The target is the NYN domain-containing protein from Synergistota.

Target sequence: MRKAAFFIDGFNLYHSLDTRKDFRKYKWLDLWRFSKLILLPNEELADVYYFTAYTDWNPDRKKRHQVYVLMNESVGCKVVLGKFLKKDRTSMVKCNKPCRSGREEFCKKKFTSHEEKMTDVNIAVNIVKAAAMQTYESIYLLSGDNDLRPALETAREISPSLRIRVVLPINAQAKTLMDFCKEHSFKYIRIKQKALSDARFSDPFTVGDTPYSKPAHWN

Starting binder sequence: QSMTSAEKAKNRKLYDEVIQAALDYHNADMAGESDGKVARLKRKFMEDLAKLLLEMAKQIQIDALADHLKADIAFALYNGGTKTPFEDALN

All structures here are modeled, so every effect on binding is a prediction rather than a measurement.

## Candidate 1: D29E/R43V/L54D

The binder mutations D29E/R43V/L54D are predicted to be very harmful. In helix 1, E29 keeps the salt bridge that D29 makes with target K117, but loses target F111 and T112 and sits near the like-charged E115. In helix 2, V43 gives up the salt bridge from R43 to target D147. L54 rests against target T154, E157 and I158, whereas D54 keeps only T154 and brings a negative charge close to E157. The pose shifts, and the loss of hydrophobic contact and added repulsion may both contribute, though no single mutation can be blamed.

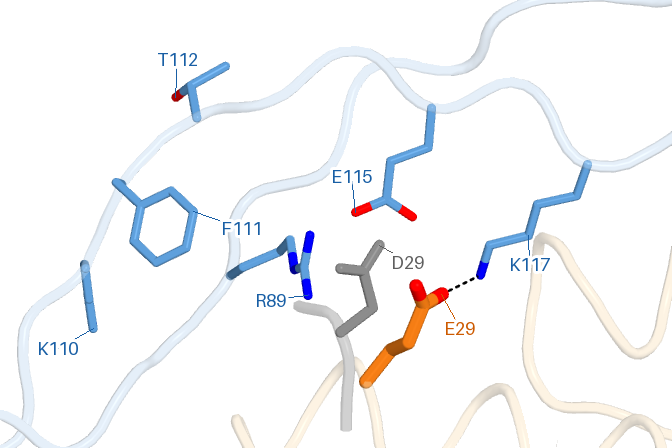
D29E, with the old side chain in gray, the new one in orange and target residues including F111, T112, E115 and K117 in blue. The close-ups each come from a single predicted structure, whose polar contacts are dashed; some don't hold up in repeat predictions, and the text doesn't count them.

## Candidate 2: M30W

M30W gives a poorer predicted binder than the starting design. The helix 1 methionine touches target F111, while the tryptophan lies against K87 and R89 instead. Binder D29 gains a salt bridge to R89, but the pose shifts, separating binder I62 from target V128 and binder A74 from target F84. Accommodating the large ring may cost more elsewhere than it gains locally.

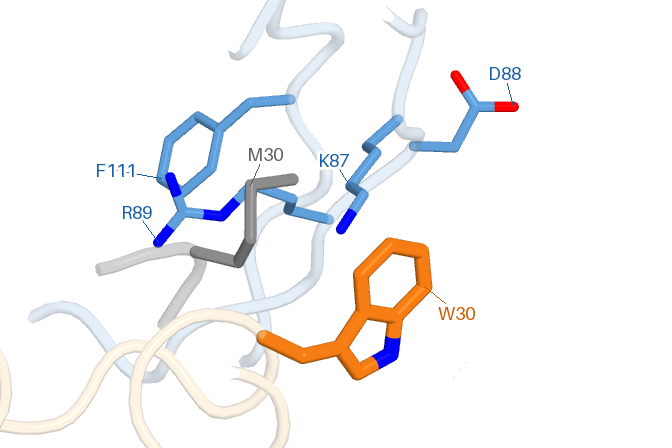
M30W with target K87, D88, R89 and F111.

## Candidate 3: L53T

With L53T, the design ranks far worse. L53, in helix 2, covers a hydrophobic patch formed by target A124, V125 and V128. Threonine still meets both valines but loses A124, and the binder adopts a different pose. A shorter side chain bearing a hydroxyl probably fills this nonpolar site poorly.

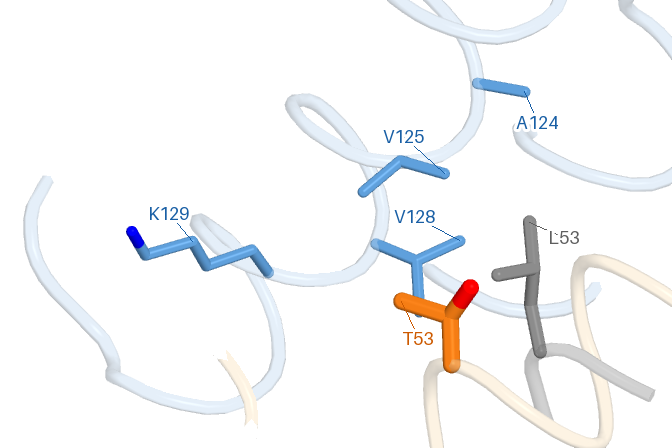
L53T with target A124, V125, V128 and K129.

## Candidate 4: K70L

K70L is predicted to be helpful. The helix 3 lysine hydrogen-bonds to target N122 and leans on V125. Leucine keeps only the V125 contact, which suggests that covering this valine with an uncharged, nonpolar group matters more than the hydrogen bond. The pose also shifts, giving binder D29 a salt bridge and a backbone hydrogen bond with target K87, so part of the gain may be indirect. K70L is carried forward in the new running best.

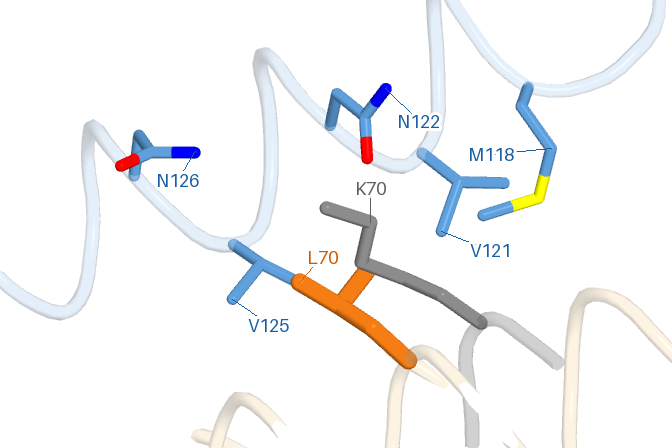
K70L with target M118, V121, N122 and V125.

## Candidate 5: L70N

L70N is expected to be a weaker binder than the running best. Asparagine restores the hydrogen bond to target N122 and touches M118 and V121, but leaves V125. As the pose shifts, binder D29 also loses its salt bridge to target K117. Both lysine and asparagine bond to N122 and both rank below leucine, supporting the inference that this position favors a hydrophobic side chain.

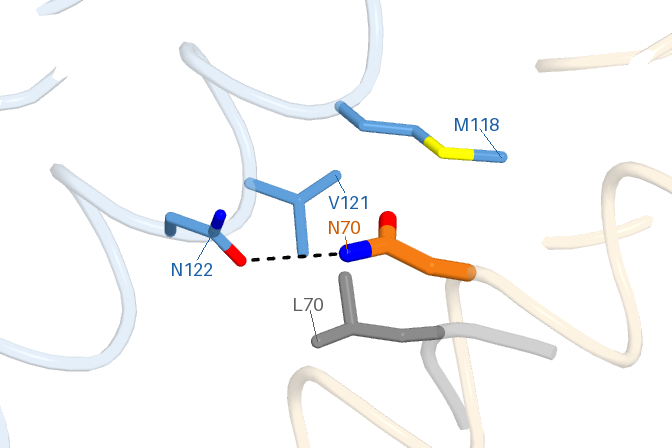
L70N with target M118, V121 and N122, the old binder laid onto the new pose.

## Candidate 6: A57G

A57G is predicted to be harmless, with no clear gain. The helix 2 alanine contacts target I158, while glycine only grazes I158 and A132. The methyl group seems to contribute little, or its loss may be offset by new contacts, such as a backbone hydrogen bond between binder A50 and target T154. The running best keeps A57.

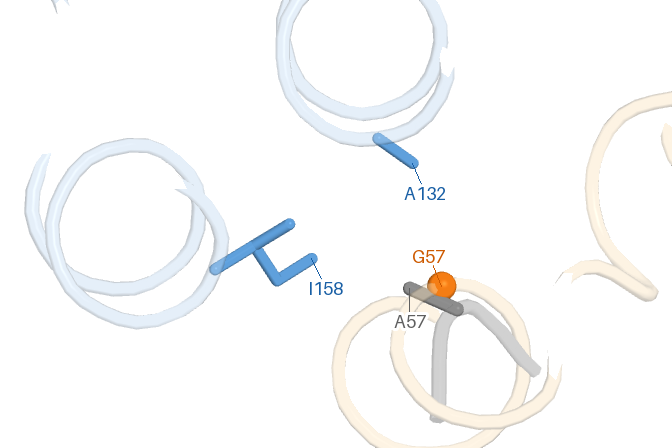
A57G with target A132 and I158.

## Candidate 7: R43A/E47D/L53G

The combination R43A/E47D/L53G ranks far worse. In the running best, R43 and E47 only skim target D147 and P150, respectively, and their replacements do the same. G53, however, has no side chain to cover target V125 and V128, and binder I62 also loses V128. Given the L53T result, removing this leucine is the likeliest cause, although the candidate does not isolate it.

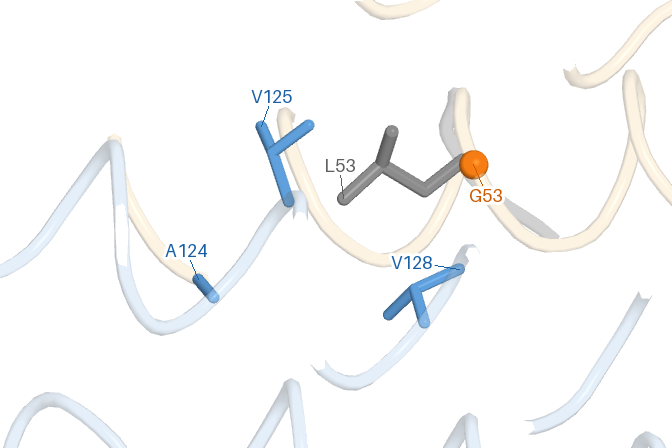
L53G with target A124, V125 and V128.

## Candidate 8: D63Y

D63Y leaves the ranking about the same. The helix 3 aspartate forms a salt bridge with target K129 and touches M133. Tyrosine lies against both residues, so its ring may compensate for the lost charge pairing. The running best keeps D63.

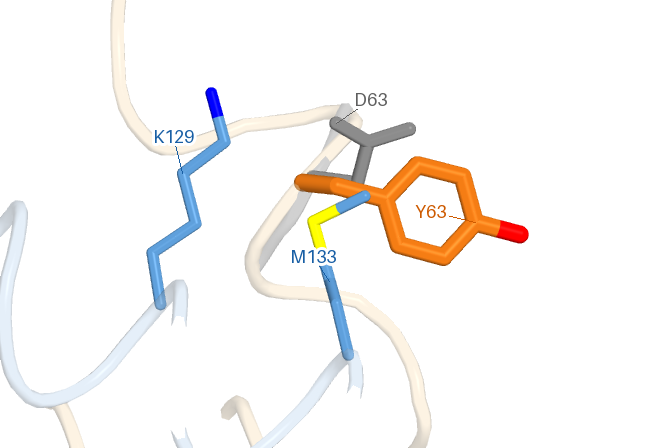
D63Y with target K129 and M133.

## Candidate 9: L49A/L70Y/A74G

L49A/L70Y/A74G is expected to be a much weaker binder. Beforehand, L49 contacts target V121, L70 contacts V125 and A74 contacts M118. The candidate cannot be placed reliably on the target, so its new contacts are unknown. Trimming positions 49 and 74 could leave gaps, and tyrosine could crowd position 70, but these effects cannot be separated.

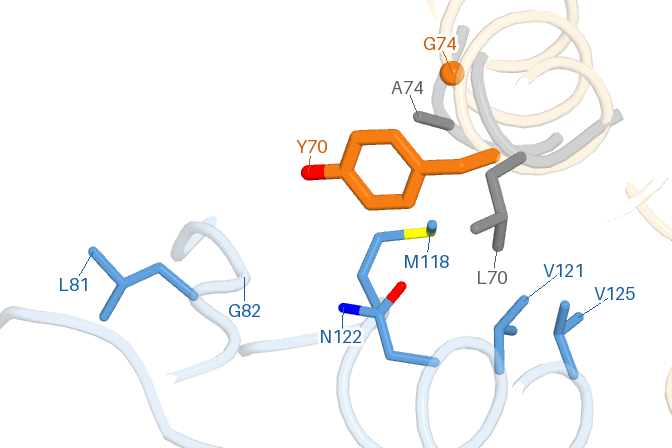
L70Y/A74G with target M118, V121, N122 and V125, the variant laid onto the earlier design's pose.

## Candidate 10: R43N/L54M/L70I

Together, R43N/L54M/L70I are predicted to be harmless but no improvement. N43, like the arginine, makes only marginal contact near target D147. M54 retains the leucine's contacts with target T154, E157 and I158, and I70 still covers V125. Positions 54 and 70 thus appear to accept other hydrophobic side chains of similar size. None of these mutations is carried forward.

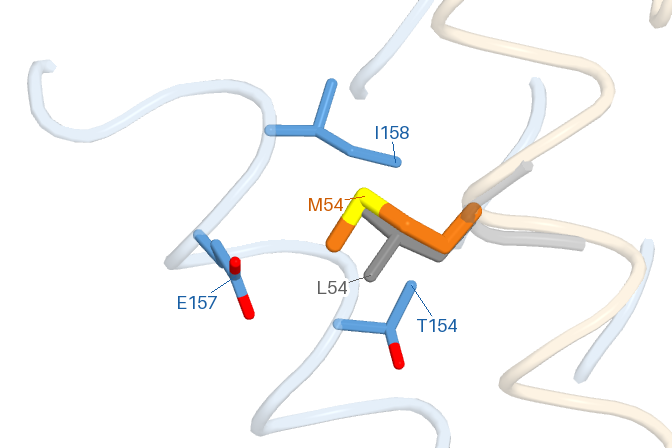
L54M with target T154, E157 and I158.

## Candidate 11: F45P

F45P yields a far poorer predicted binder. F45 sits within helix 2 and contacts target V121, while the proline variant has no dependable modeled pose. Proline lacks the amide hydrogen needed for helical hydrogen bonding, so it may distort the helix that presents much of the binding surface.

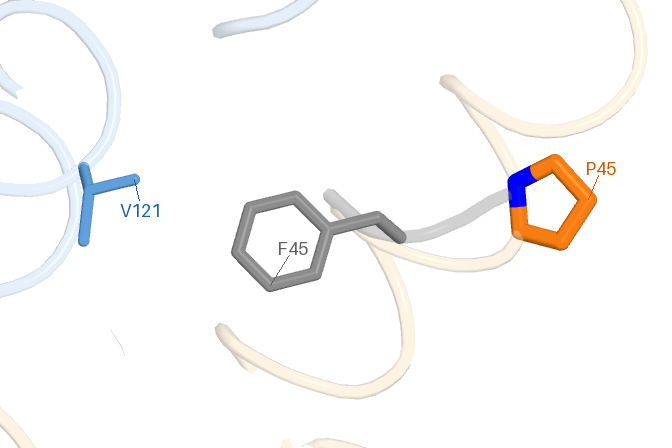
F45P with target V121, the variant laid onto the earlier design's pose.

## Candidate 12: S2P/A66S/H68P

With S2P/A66S/H68P, the design ranks better. Position 2, in a loop, and position 68, in helix 3, make no consistent target contact before or after. A66 only brushes target V125 and K129, whereas the S66 hydroxyl hydrogen-bonds to K129. Binder Y78 also gains hydrogen bonds to the backbone of target K117 and M118. These bonds are a plausible source of the gain, but the contacts do not reveal what the prolines contribute. All three mutations enter the running best.

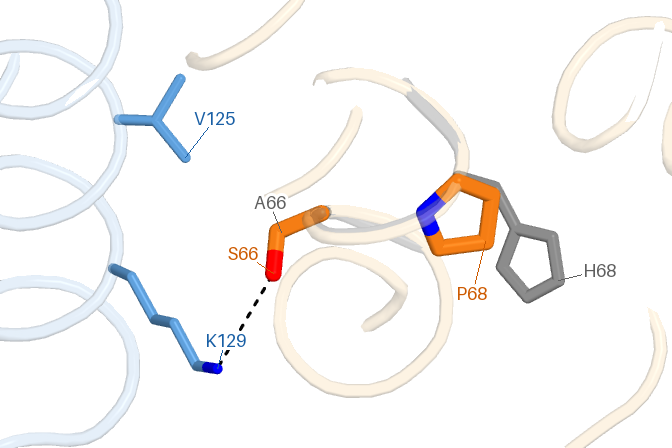
A66S/H68P with target V125 and K129.

## Candidate 13: F45Y/L70W/I73M

F45Y/L70W/I73M is predicted to be very harmful. F45 and I73 originally contact target V121, and L70 contacts V125, but the candidate's placement is too uncertain to assign contacts. Like candidate 9, it puts a large aromatic ring at position 70. Crowding there is a reasonable suspicion, although both candidates carry other mutations.

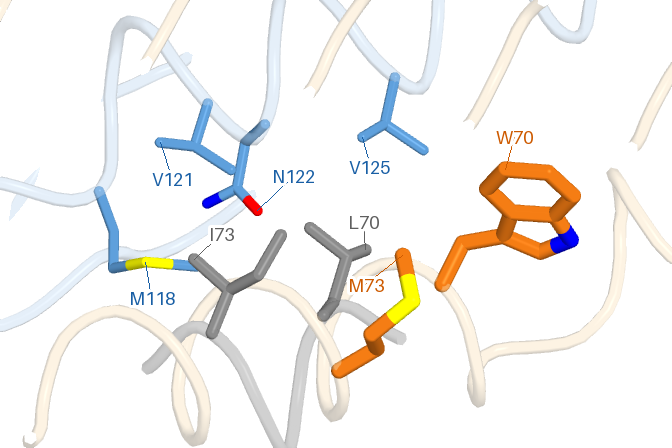
L70W/I73M with target M118, V121, N122 and V125, the variant laid onto the earlier design's pose.

## Candidate 14: D16R/F45L/M46L

D16R/F45L/M46L is a better predicted binder. Position 16, in helix 1, has no persistent target contact with either side chain. L45 largely withdraws from target V121, while L46 keeps the methionine's contacts with target D120 and D147 and adds V121. Binder L49 also gains V121, and I62 gains target A132, although K42 loses its salt bridge to D147. Repacking around V121 may explain the gain, which belongs to the set as a whole. The ring at position 45 appears dispensable here, consistent with proline having harmed the helix itself. This candidate becomes the running best.

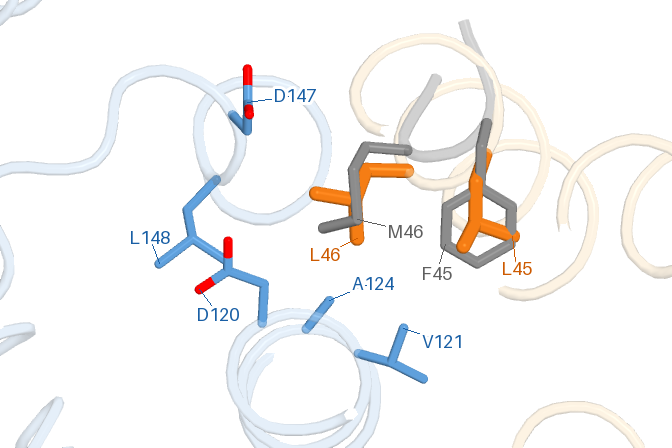
F45L/M46L with target D120, V121, A124, D147 and L148.

## Candidate 15: I62W

I62W ranks far worse. In helix 3, the isoleucine nestles among target V128, K129, A132 and M133. Tryptophan keeps only M133, and binder Y78 loses contact with target K117. The rigid ring is probably too large for the space that isoleucine fills.

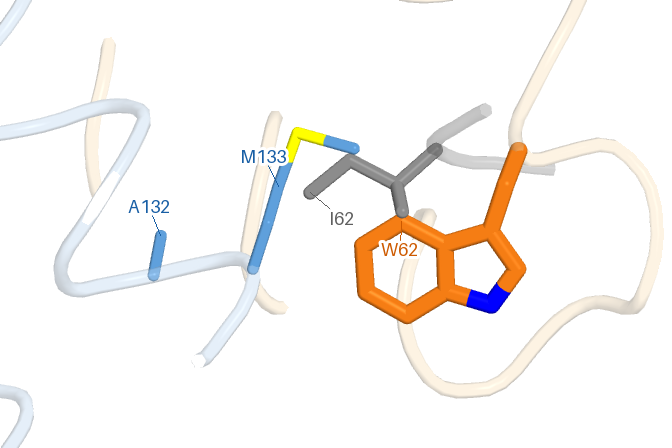
I62W with target A132 and M133.

## What the predictions favor

The overall best design is candidate 14, which carries S2P/D16R/F45L/M46L/A66S/H68P/K70L. It ranks far better than the starting design, and its interface is predicted with confidence.

Final binder sequence: QPMTSAEKAKNRKLYREVIQAALDYHNADMAGESDGKVARLKRKLLEDLAKLLLEMAKQIQIDALSDPLLADIAFALYNGGTKTPFEDALN

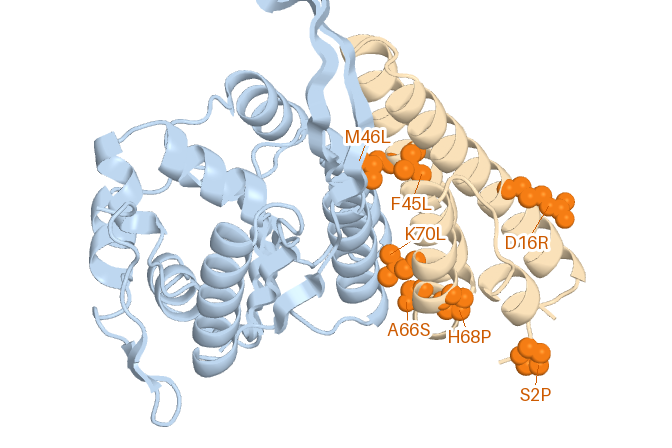
The whole final complex, with the target in pale blue, the binder in pale orange and side chains that differ from the start as orange spheres.

The predictions favor medium-sized aliphatic side chains along the target helix bearing V121, V125, V128 and A132. Binder L53, I62 and L70 have the clearest support from single mutations, while L46, L49 and I73 cover V121. Position 70 favors leucine, and apparently tolerates isoleucine, over polar partners for target N122. Against target T154, E157 and I158, position 54 appears suited to leucine or methionine.

Polar contacts surround this core in the final model: binder D29 pairs with target K87 and K117, K42 with D120 and D145, and S66 with K129, while Y78 bonds to the backbone of K83. Binder positions 43, 57 and 63 appear more permissive.

The predictions argue against shrinking L53, tryptophan at 30 or 62, and proline at 45. Aromatic rings at 70 and a negative charge at 54 also look unfavorable, though that evidence comes only from combined mutations.